# Shaping a nanobody against a TfoX family protein

A helical leucine, met by both the nanobody's framework and its CDR3, marks this site on a TfoX family protein from Actinomycetes. Nothing here is measured in a lab: the structures are predicted, and each effect is called by computation.

Target sequence: MAFDEELAARVRDAVEVRAGGPADEKKMFGGLVFLVNTHMAVGLHHGGGLIMTVGAGGEAAALEHGAVPMERSGWVTVPDEAVADDDALAWWVDTGVAAARARPAKNPRARSVRSGTRP

Starting nanobody (VHH): QVQLVESGGGPVEAGGSLRLSCAASGRTDSIYIMAWFRQAPGKEREFLSVLRWSTGKTSIADSVKGRFTMSRDPAKITVYLQMNGLKPEDTAVYYCAARLKLGRSRSGGYRYSVDWGQGTQVTVSS

A model of the two together, with the target as the first chain:
Amino acid sequence: MAFDEELAARVRDAVEVRAGGPADEKKMFGGLVFLVNTHMAVGLHHGGGLIMTVGAGGEAAALEHGAVPMERSGWVTVPDEAVADDDALAWWVDTGVAAARARPAKNPRARSVRSGTRP
Amino acid sequence: QVQLVESGGGPVEAGGSLRLSCAASGRTDSIYIMAWFRQAPGKEREFLSVLRWSTGKTSIADSVKGRFTMSRDPAKITVYLQMNGLKPEDTAVYYCAARLKLGRSRSGGYRYSVDWGQGTQVTVSS
Repeated sequence: MAFDEELAARVRDAVEVRAGGPADEKKMFGGLVFLVNTHMAVGLHHGGGLIMTVGAGGEAAALEHGAVPMERSGWVTVPDEAVADDDALAWWVDTGVAAARARPAKNPRARSVRSGTRP
Repeated sequence: QVQLVESGGGPVEAGGSLRLSCAASGRTDSIYIMAWFRQAPGKEREFLSVLRWSTGKTSIADSVKGRFTMSRDPAKITVYLQMNGLKPEDTAVYYCAARLKLGRSRSGGYRYSVDWGQGTQVTVSS
């Protein structure tokens, strides 16, 4: 198994709640990534745990909540024990979804410029 | 909980080097992770490096990779931050942190207790 399917199901449910509907998913490099606003909101790694951005400067608070900062600014890994409880998982999913929503979309959707009316 | 004492800060000319130390005392057998952060005036506390105590493995933030190196002396329960090629933008208060390997909080939920040192000032002049 490339990633923890039980954790994936828990994350999927939490992301749907926070995103207001199903998020796009991608299987990548033996893991699973949930996309919000065109960005990875939460990723699962092979072997367990989560990966996400908490935004530049968020690493100190993330450390206090059980994450380990990564070399890339604003990115953290969250080990399995830090998300064993559903409340802790929800907190981390909220964090990852909020960070993804705060970023400019990579490929601005054309829905604001599609054949519909524009003021 | 643990007490952390940083030392080794001070003024240094650009291009120079400093070695910071952070000695831990108290309930040190619970230490799981030690880390270095810094905070420049008006900025958020910035992550620099982290060390997993059980393995000694380190990770260094990209912004300082190649210039800063973290290491430990397990006998002294001490971590170090070797800083080379210092620049004026490295001026900050440098903080040591220790995350304790705690079971679940007695009050419920996940409480990862992190103890911080008081910080040591590094001032890099041009």

Numbering is sequential along each chain, with no antibody scheme. The leucine, target L63, initially touches binder F37, R99 and V114. Nearby, binder Y112 lies against target H65, G66 and A82, while binder D62 and K65 meet target E71. Each mutant is built on and compared with the parent sequence, the best design so far.

## 1. Y32F/I33A/Y110D/V114T

The predicted consequence of Y32F/I33A/Y110D/V114T for complex formation is a large loss. The nanobody docks differently: F32 in CDR1 lies on target P69, M70 and E71, and D110 in CDR3 makes a backbone hydrogen bond to target H46. Polar T114 gives up valine's packing against target L63 and E64, one possible cause. The parent sequence stays.

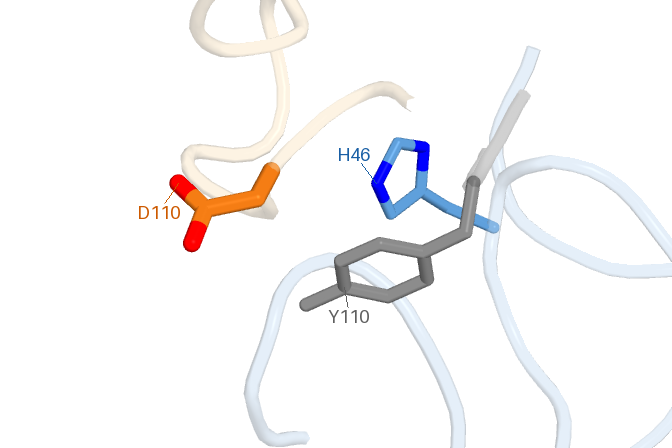
Y110D near target H46, with the old binder laid onto the new pose, the old side chain gray, the new orange and the target blue. In every panel, a dashed line is a polar contact in that particular model; the discussion ignores those that don't recur across predictions.

## 2. Y32H/R99Y/R104Q/Y112F

Should the binder carry Y32H/R99Y/R104Q/Y112F, its affinity is predicted to fall sharply. No reliable pose emerges. In the parent sequence, which is kept, CDR3's R99 hydrogen-bonds to the backbone of target L63, G66 and A67, an arrangement a rigid tyrosine may not fit.

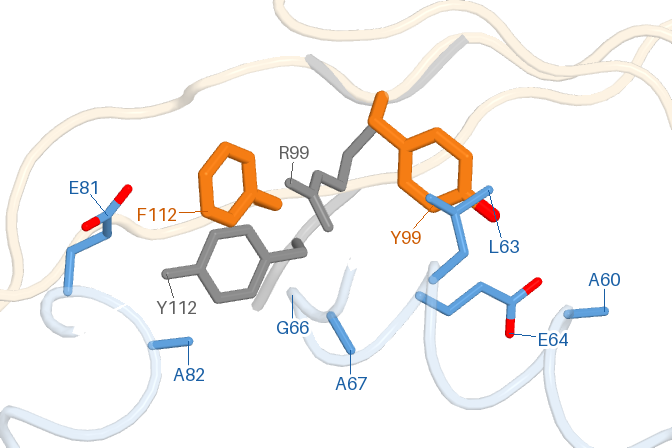
R99Y/Y112F laid onto the earlier pose, near target L63, G66, A67 and A82.

## 3. K57S/R99Q

K57S/R99Q gives what is predicted to be a better binder than the parent sequence. Position 57 in CDR2 has no lasting contact either way. The shorter, neutral Q99 keeps hydrogen bonds to the backbone of target L63 and A67, and may let CDR3 settle better: K101 and Y110 now engage target E81, and S105 bonds to target D85. Framework W116 loses its bond to target E64. Both replacements carry forward.

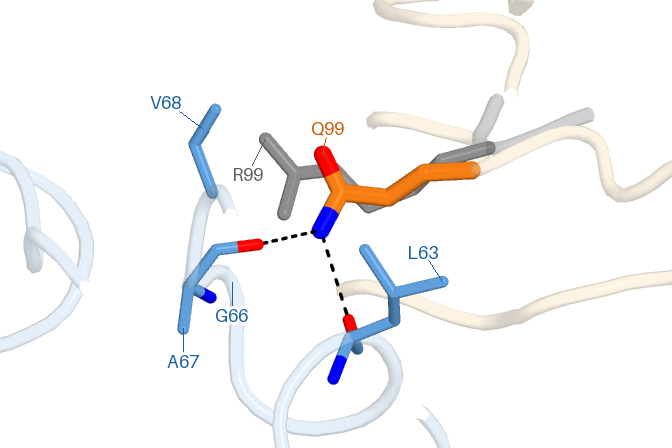
R99Q beside target L63, G66, A67 and V68.

## 4. A97V/G109N

The computed call on binding for A97V/G109N is neutral. In CDR3, V97 packs more fully against target L63, and N109 hydrogen-bonds to the backbone of target A82, A84 and D85. Binder S105 loses its bond to target D85, perhaps offsetting these additions. Neither replacement is kept.

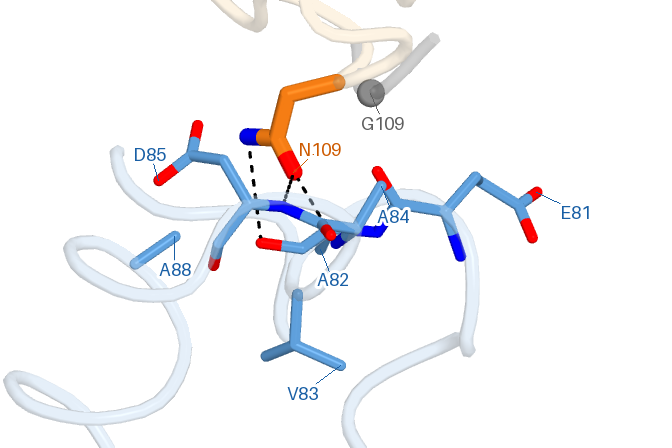
G109N beside target A82, A84 and D85.

## 5. K101I/Y110L

The K101I/Y110L mutant is expected to bind about as strongly. I101 in CDR3 gives up a salt bridge to target E81, which therefore looks dispensable. L110 retains the backbone-to-backbone hydrogen bond with that glutamate, a contact that needs no aromatic ring. The parent sequence stays.

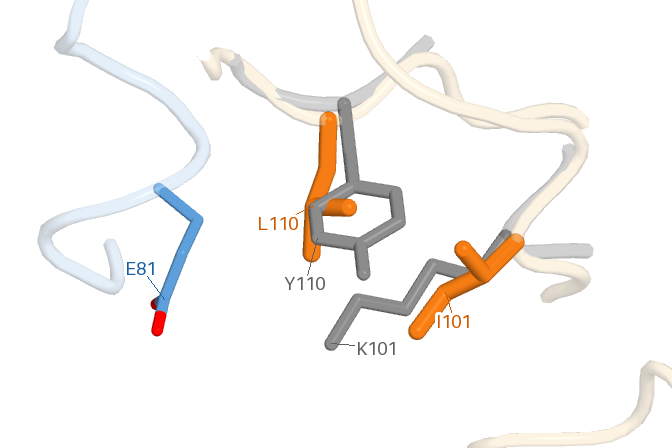
K101I/Y110L beside target E81.

## 6. R52M/A97L/S107F/V114L

For R52M/A97L/S107F/V114L, the modelled effect on complex formation is a loss. M52 and L97 only graze the target, as before, and L114 keeps valine's partners. F107 in CDR3 lacks the hydroxyl that could bond to target D85, and binder S105 and Y110 lose their hydrogen bonds too. A disturbed loop may explain the result, and the mutant is dropped.

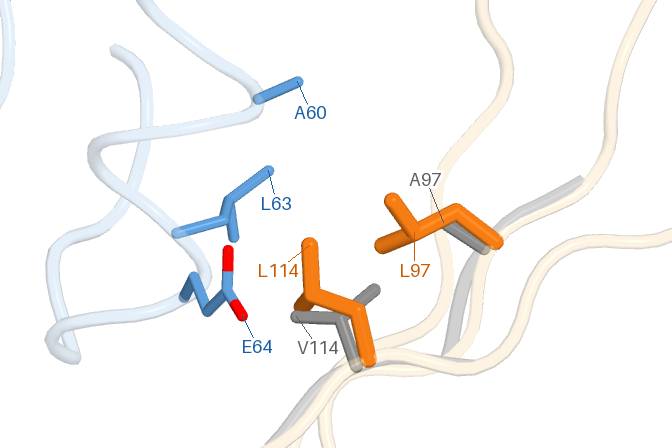
A97L/V114L beside target A60, L63 and E64.

## 7. V50Y/S105P

With V50Y/S105P, predicted affinity holds steady. Y50 in CDR2 extends its packing from target V68 to P69, while binder positions 105 and 107 both stop hydrogen-bonding to target D85. The added packing may balance the polar losses. Neither replacement is kept.

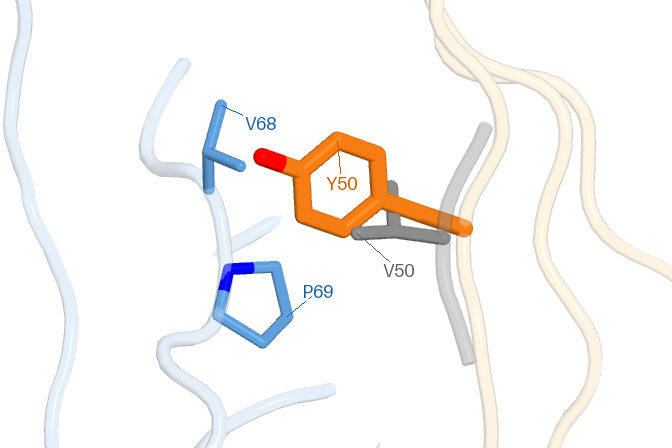
V50Y beside target V68 and P69.

## 8. Q99T/S107W/Y112S/V114Y

Q99T/S107W/Y112S/V114Y yields a far poorer predicted binder, and is dropped. It cannot be placed with confidence, so contacts offer no explanation. Removing the ring at 112 while adding bulk at 107 and 114 may spoil the fit of CDR3.

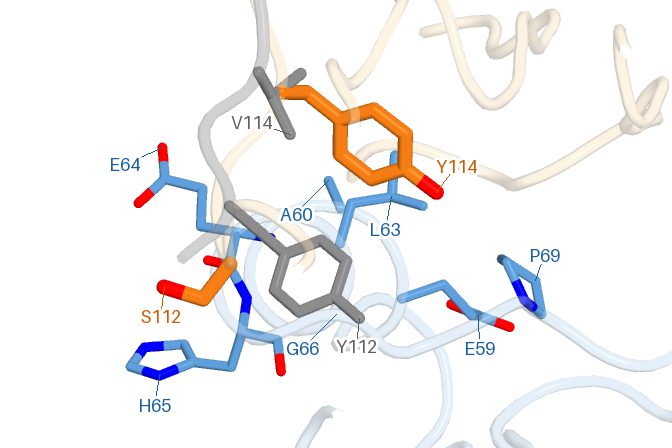
Y112S/V114Y laid onto the earlier pose, near target L63, E64, H65 and G66.

## 9. Y112Q/V114I

Evaluated for binding, Y112Q/V114I is predicted to be strongly unfavorable. Q112 still touches target G66 but loses tyrosine's packing against target H65 and A82, while I114 keeps valine's partners. Binder K101 and S105 also release target E81 and D85. The missing ring seems the likelier cause, though it is not isolated. The parent sequence stays.

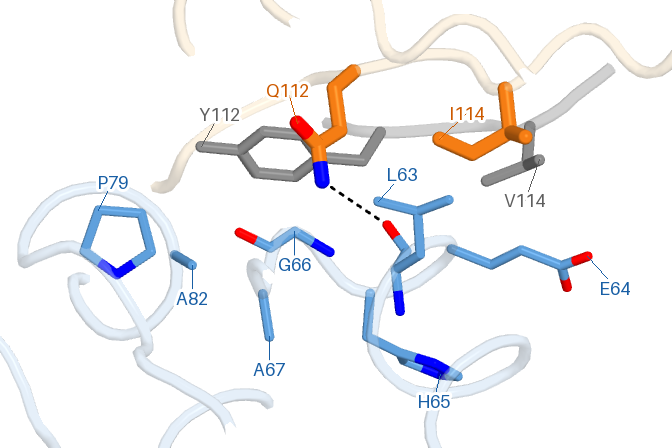
Y112Q/V114I beside target L63, E64, H65, G66 and A82.

## 10. Y110W/Y112F

As modelled, the Y110W/Y112F mutant probably binds as strongly. W110 preserves the backbone bond to target E81, and F112 rests against target G66, E81 and A82. This suggests that the hydroxyl at 112 is expendable. Neither replacement is kept.

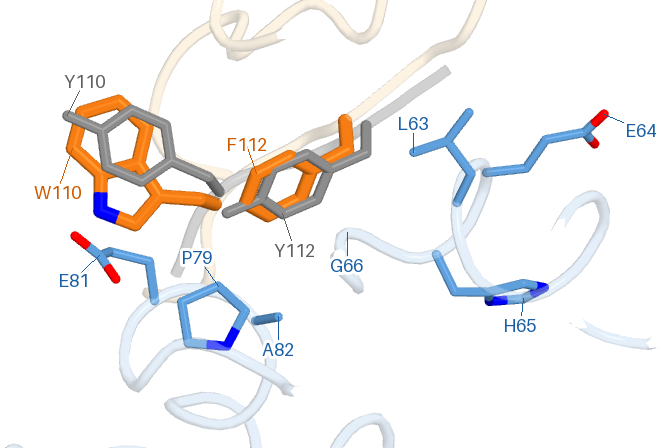
Y110W/Y112F beside target H65, G66, E81 and A82.

## 11. Q99G/Y110L

Q99G/Y110L makes no clear difference to predicted complex formation. G99 loses glutamine's contacts, but binder Y32 now bonds to the backbone of target L63 and covers target G66, possibly compensating. L110 touches target E81 without the backbone bond. The parent sequence stays.

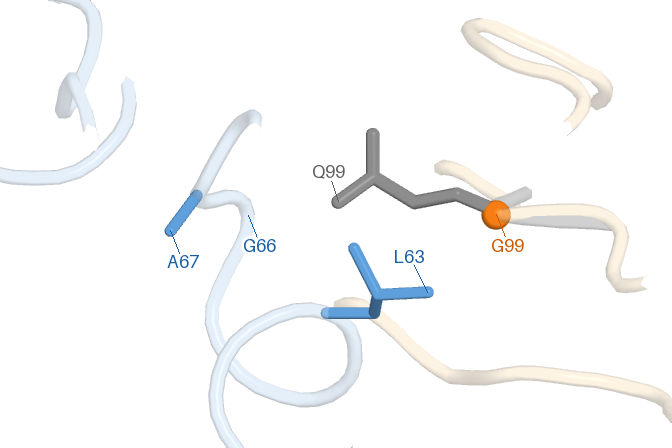
Q99G beside target L63, G66 and A67.

## 12. Q99Y/V114N

Should the binder carry Q99Y/V114N, its computed affinity falls steeply, so the mutant is dropped. There is no trustworthy pose to inspect. Tyrosine at 99 may crowd the target backbone, and polar N114 may suit target L63 poorly, but the two effects cannot be separated.

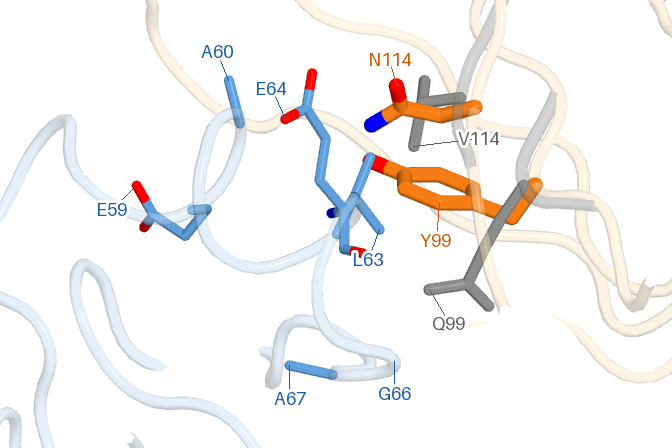
Q99Y/V114N laid onto the earlier pose, near target L63, E64, G66 and A67.

## 13. Y32N/I33V/K101I/S105T

Y32N/I33V/K101I/S105T is predicted to make a better binder than the parent sequence. T105 keeps serine's hydrogen bond to target D85 and adds packing there, plausibly through its extra methyl group. N32 and I101 have no lasting contact, V33 only brushes the target, and framework K65 gains packing against target E71. No single replacement can be credited, and all four carry forward.

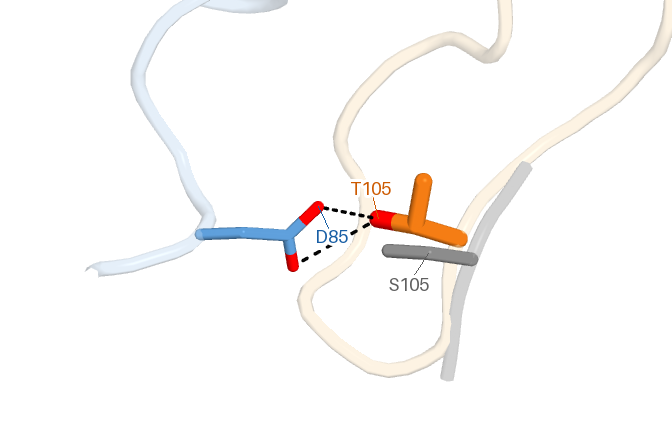
S105T beside target D85.

## 14. S57K/Y112F

For S57K/Y112F, the predicted effect on binding is neutral. F112 covers target H65, G66 and A82 as tyrosine does. The restored K57 makes no stable contact, hinting that R99Q drives the gain in mutant 3. Neither replacement is kept.

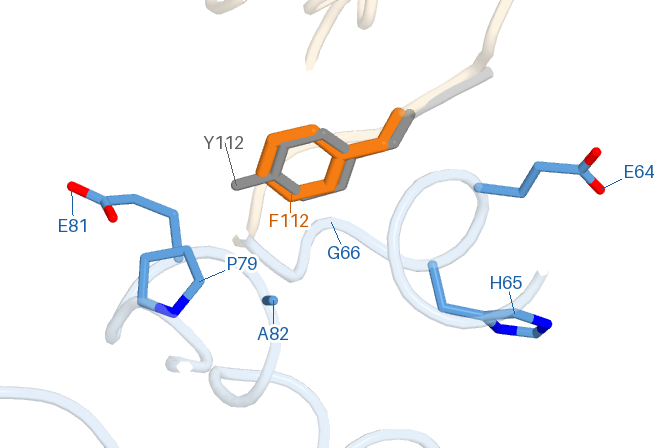
Y112F beside target H65, G66 and A82.

## 15. R52L/S59T

The R52L/S59T mutant is expected to bind about as well. In CDR2, L52 skims target V68 just as arginine does, and T59 packs more closely against target M70 and E71, with no evident benefit. The parent sequence stays.

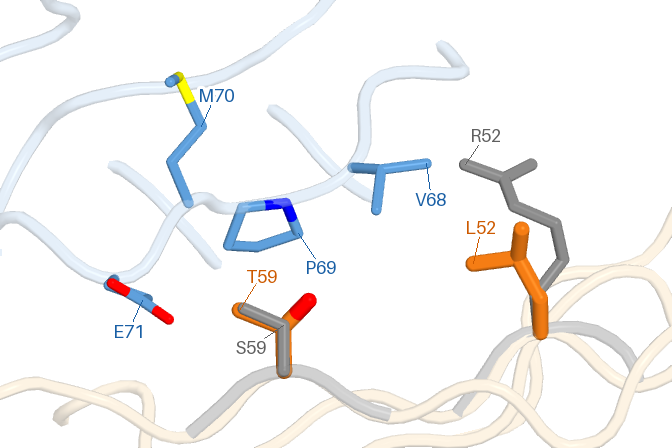
R52L/S59T beside target V68, P69, M70 and E71.

## 16. V33T/V50Y/Y110V/Y112L

V33T/V50Y/Y110V/Y112L brings a predicted loss in complex formation. Y50 still covers target V68, but L112 only grazes target H65 and G66, and V110 lacks the backbone bond to target E81. Since mutants 7 and 11 tolerate Y50 and the loss of that bond, branched leucine standing in for a flat ring is the leading suspect. The mutant is dropped.

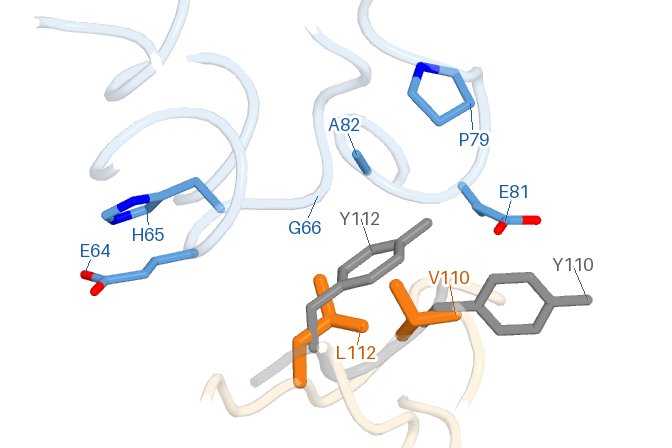
Y110V/Y112L beside target H65, G66, E81 and A82.

## 17. R52Y/S59Y/G108K/Y112N

With R52Y/S59Y/G108K/Y112N, affinity is expected to fall. The new CDR2 tyrosines lie against target V68, M70 and E71, but small, polar N112 makes only glancing contact, K108 holds none, and T105 releases target D85. Extra CDR2 packing apparently cannot make up for a loosened CDR3. The parent sequence stays.

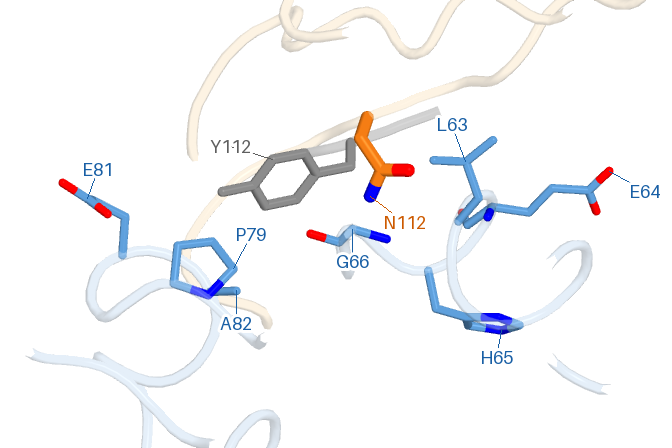
Y112N beside target H65, G66 and A82.

## What this target wants

The best design is mutant 13, which carries Y32N/I33V/K57S/R99Q/K101I/S105T relative to the start. It is predicted to be a far better binder than the starting nanobody, with a confidently modelled interface.

Final sequence: QVQLVESGGGPVEAGGSLRLSCAASGRTDSINVMAWFRQAPGKEREFLSVLRWSTGSTSIADSVKGRFTMSRDPAKITVYLQMNGLKPEDTAVYYCAAQLILGRTRSGGYRYSVDWGQGTQVTVSS

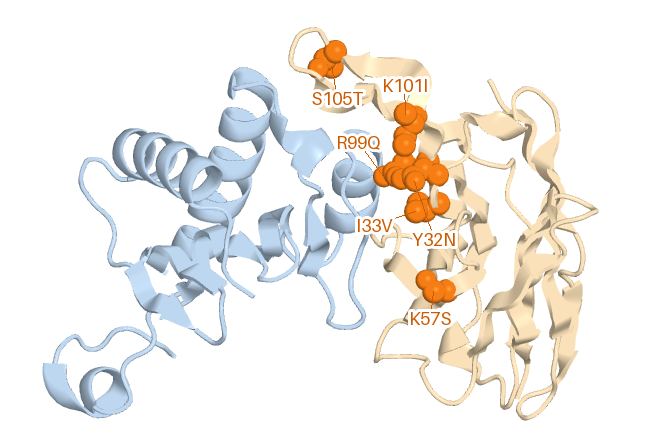
The final complex, with the target pale blue, the binder pale orange and side chains that differ from the start as orange spheres.

The predictions favor an aromatic ring at binder 112, tyrosine or phenylalanine, over target H65, G66 and A82. They favor valine at 114 against target L63 and E64, glutamine at 99 bonding to the target backbone, and small hydroxyl side chains, T105 and S107, at target D85. Binder 110 meets target E81 partly through its backbone and accepts tyrosine, tryptophan or leucine. The framework contacts, never varied, complete the interface: aromatic F37, F47 and W116 cover the patch around target E59 and A60, while D62 and K65 hold target E71.

The predictions argue against non-aromatic residues at 112, any tested departure from V114, tyrosine at 99 and bulky rings at 107. Every mutant with one of these fares worse, although each also carries other replacements. Extra contacts from CDR2 bring no predicted gain in the combinations tried.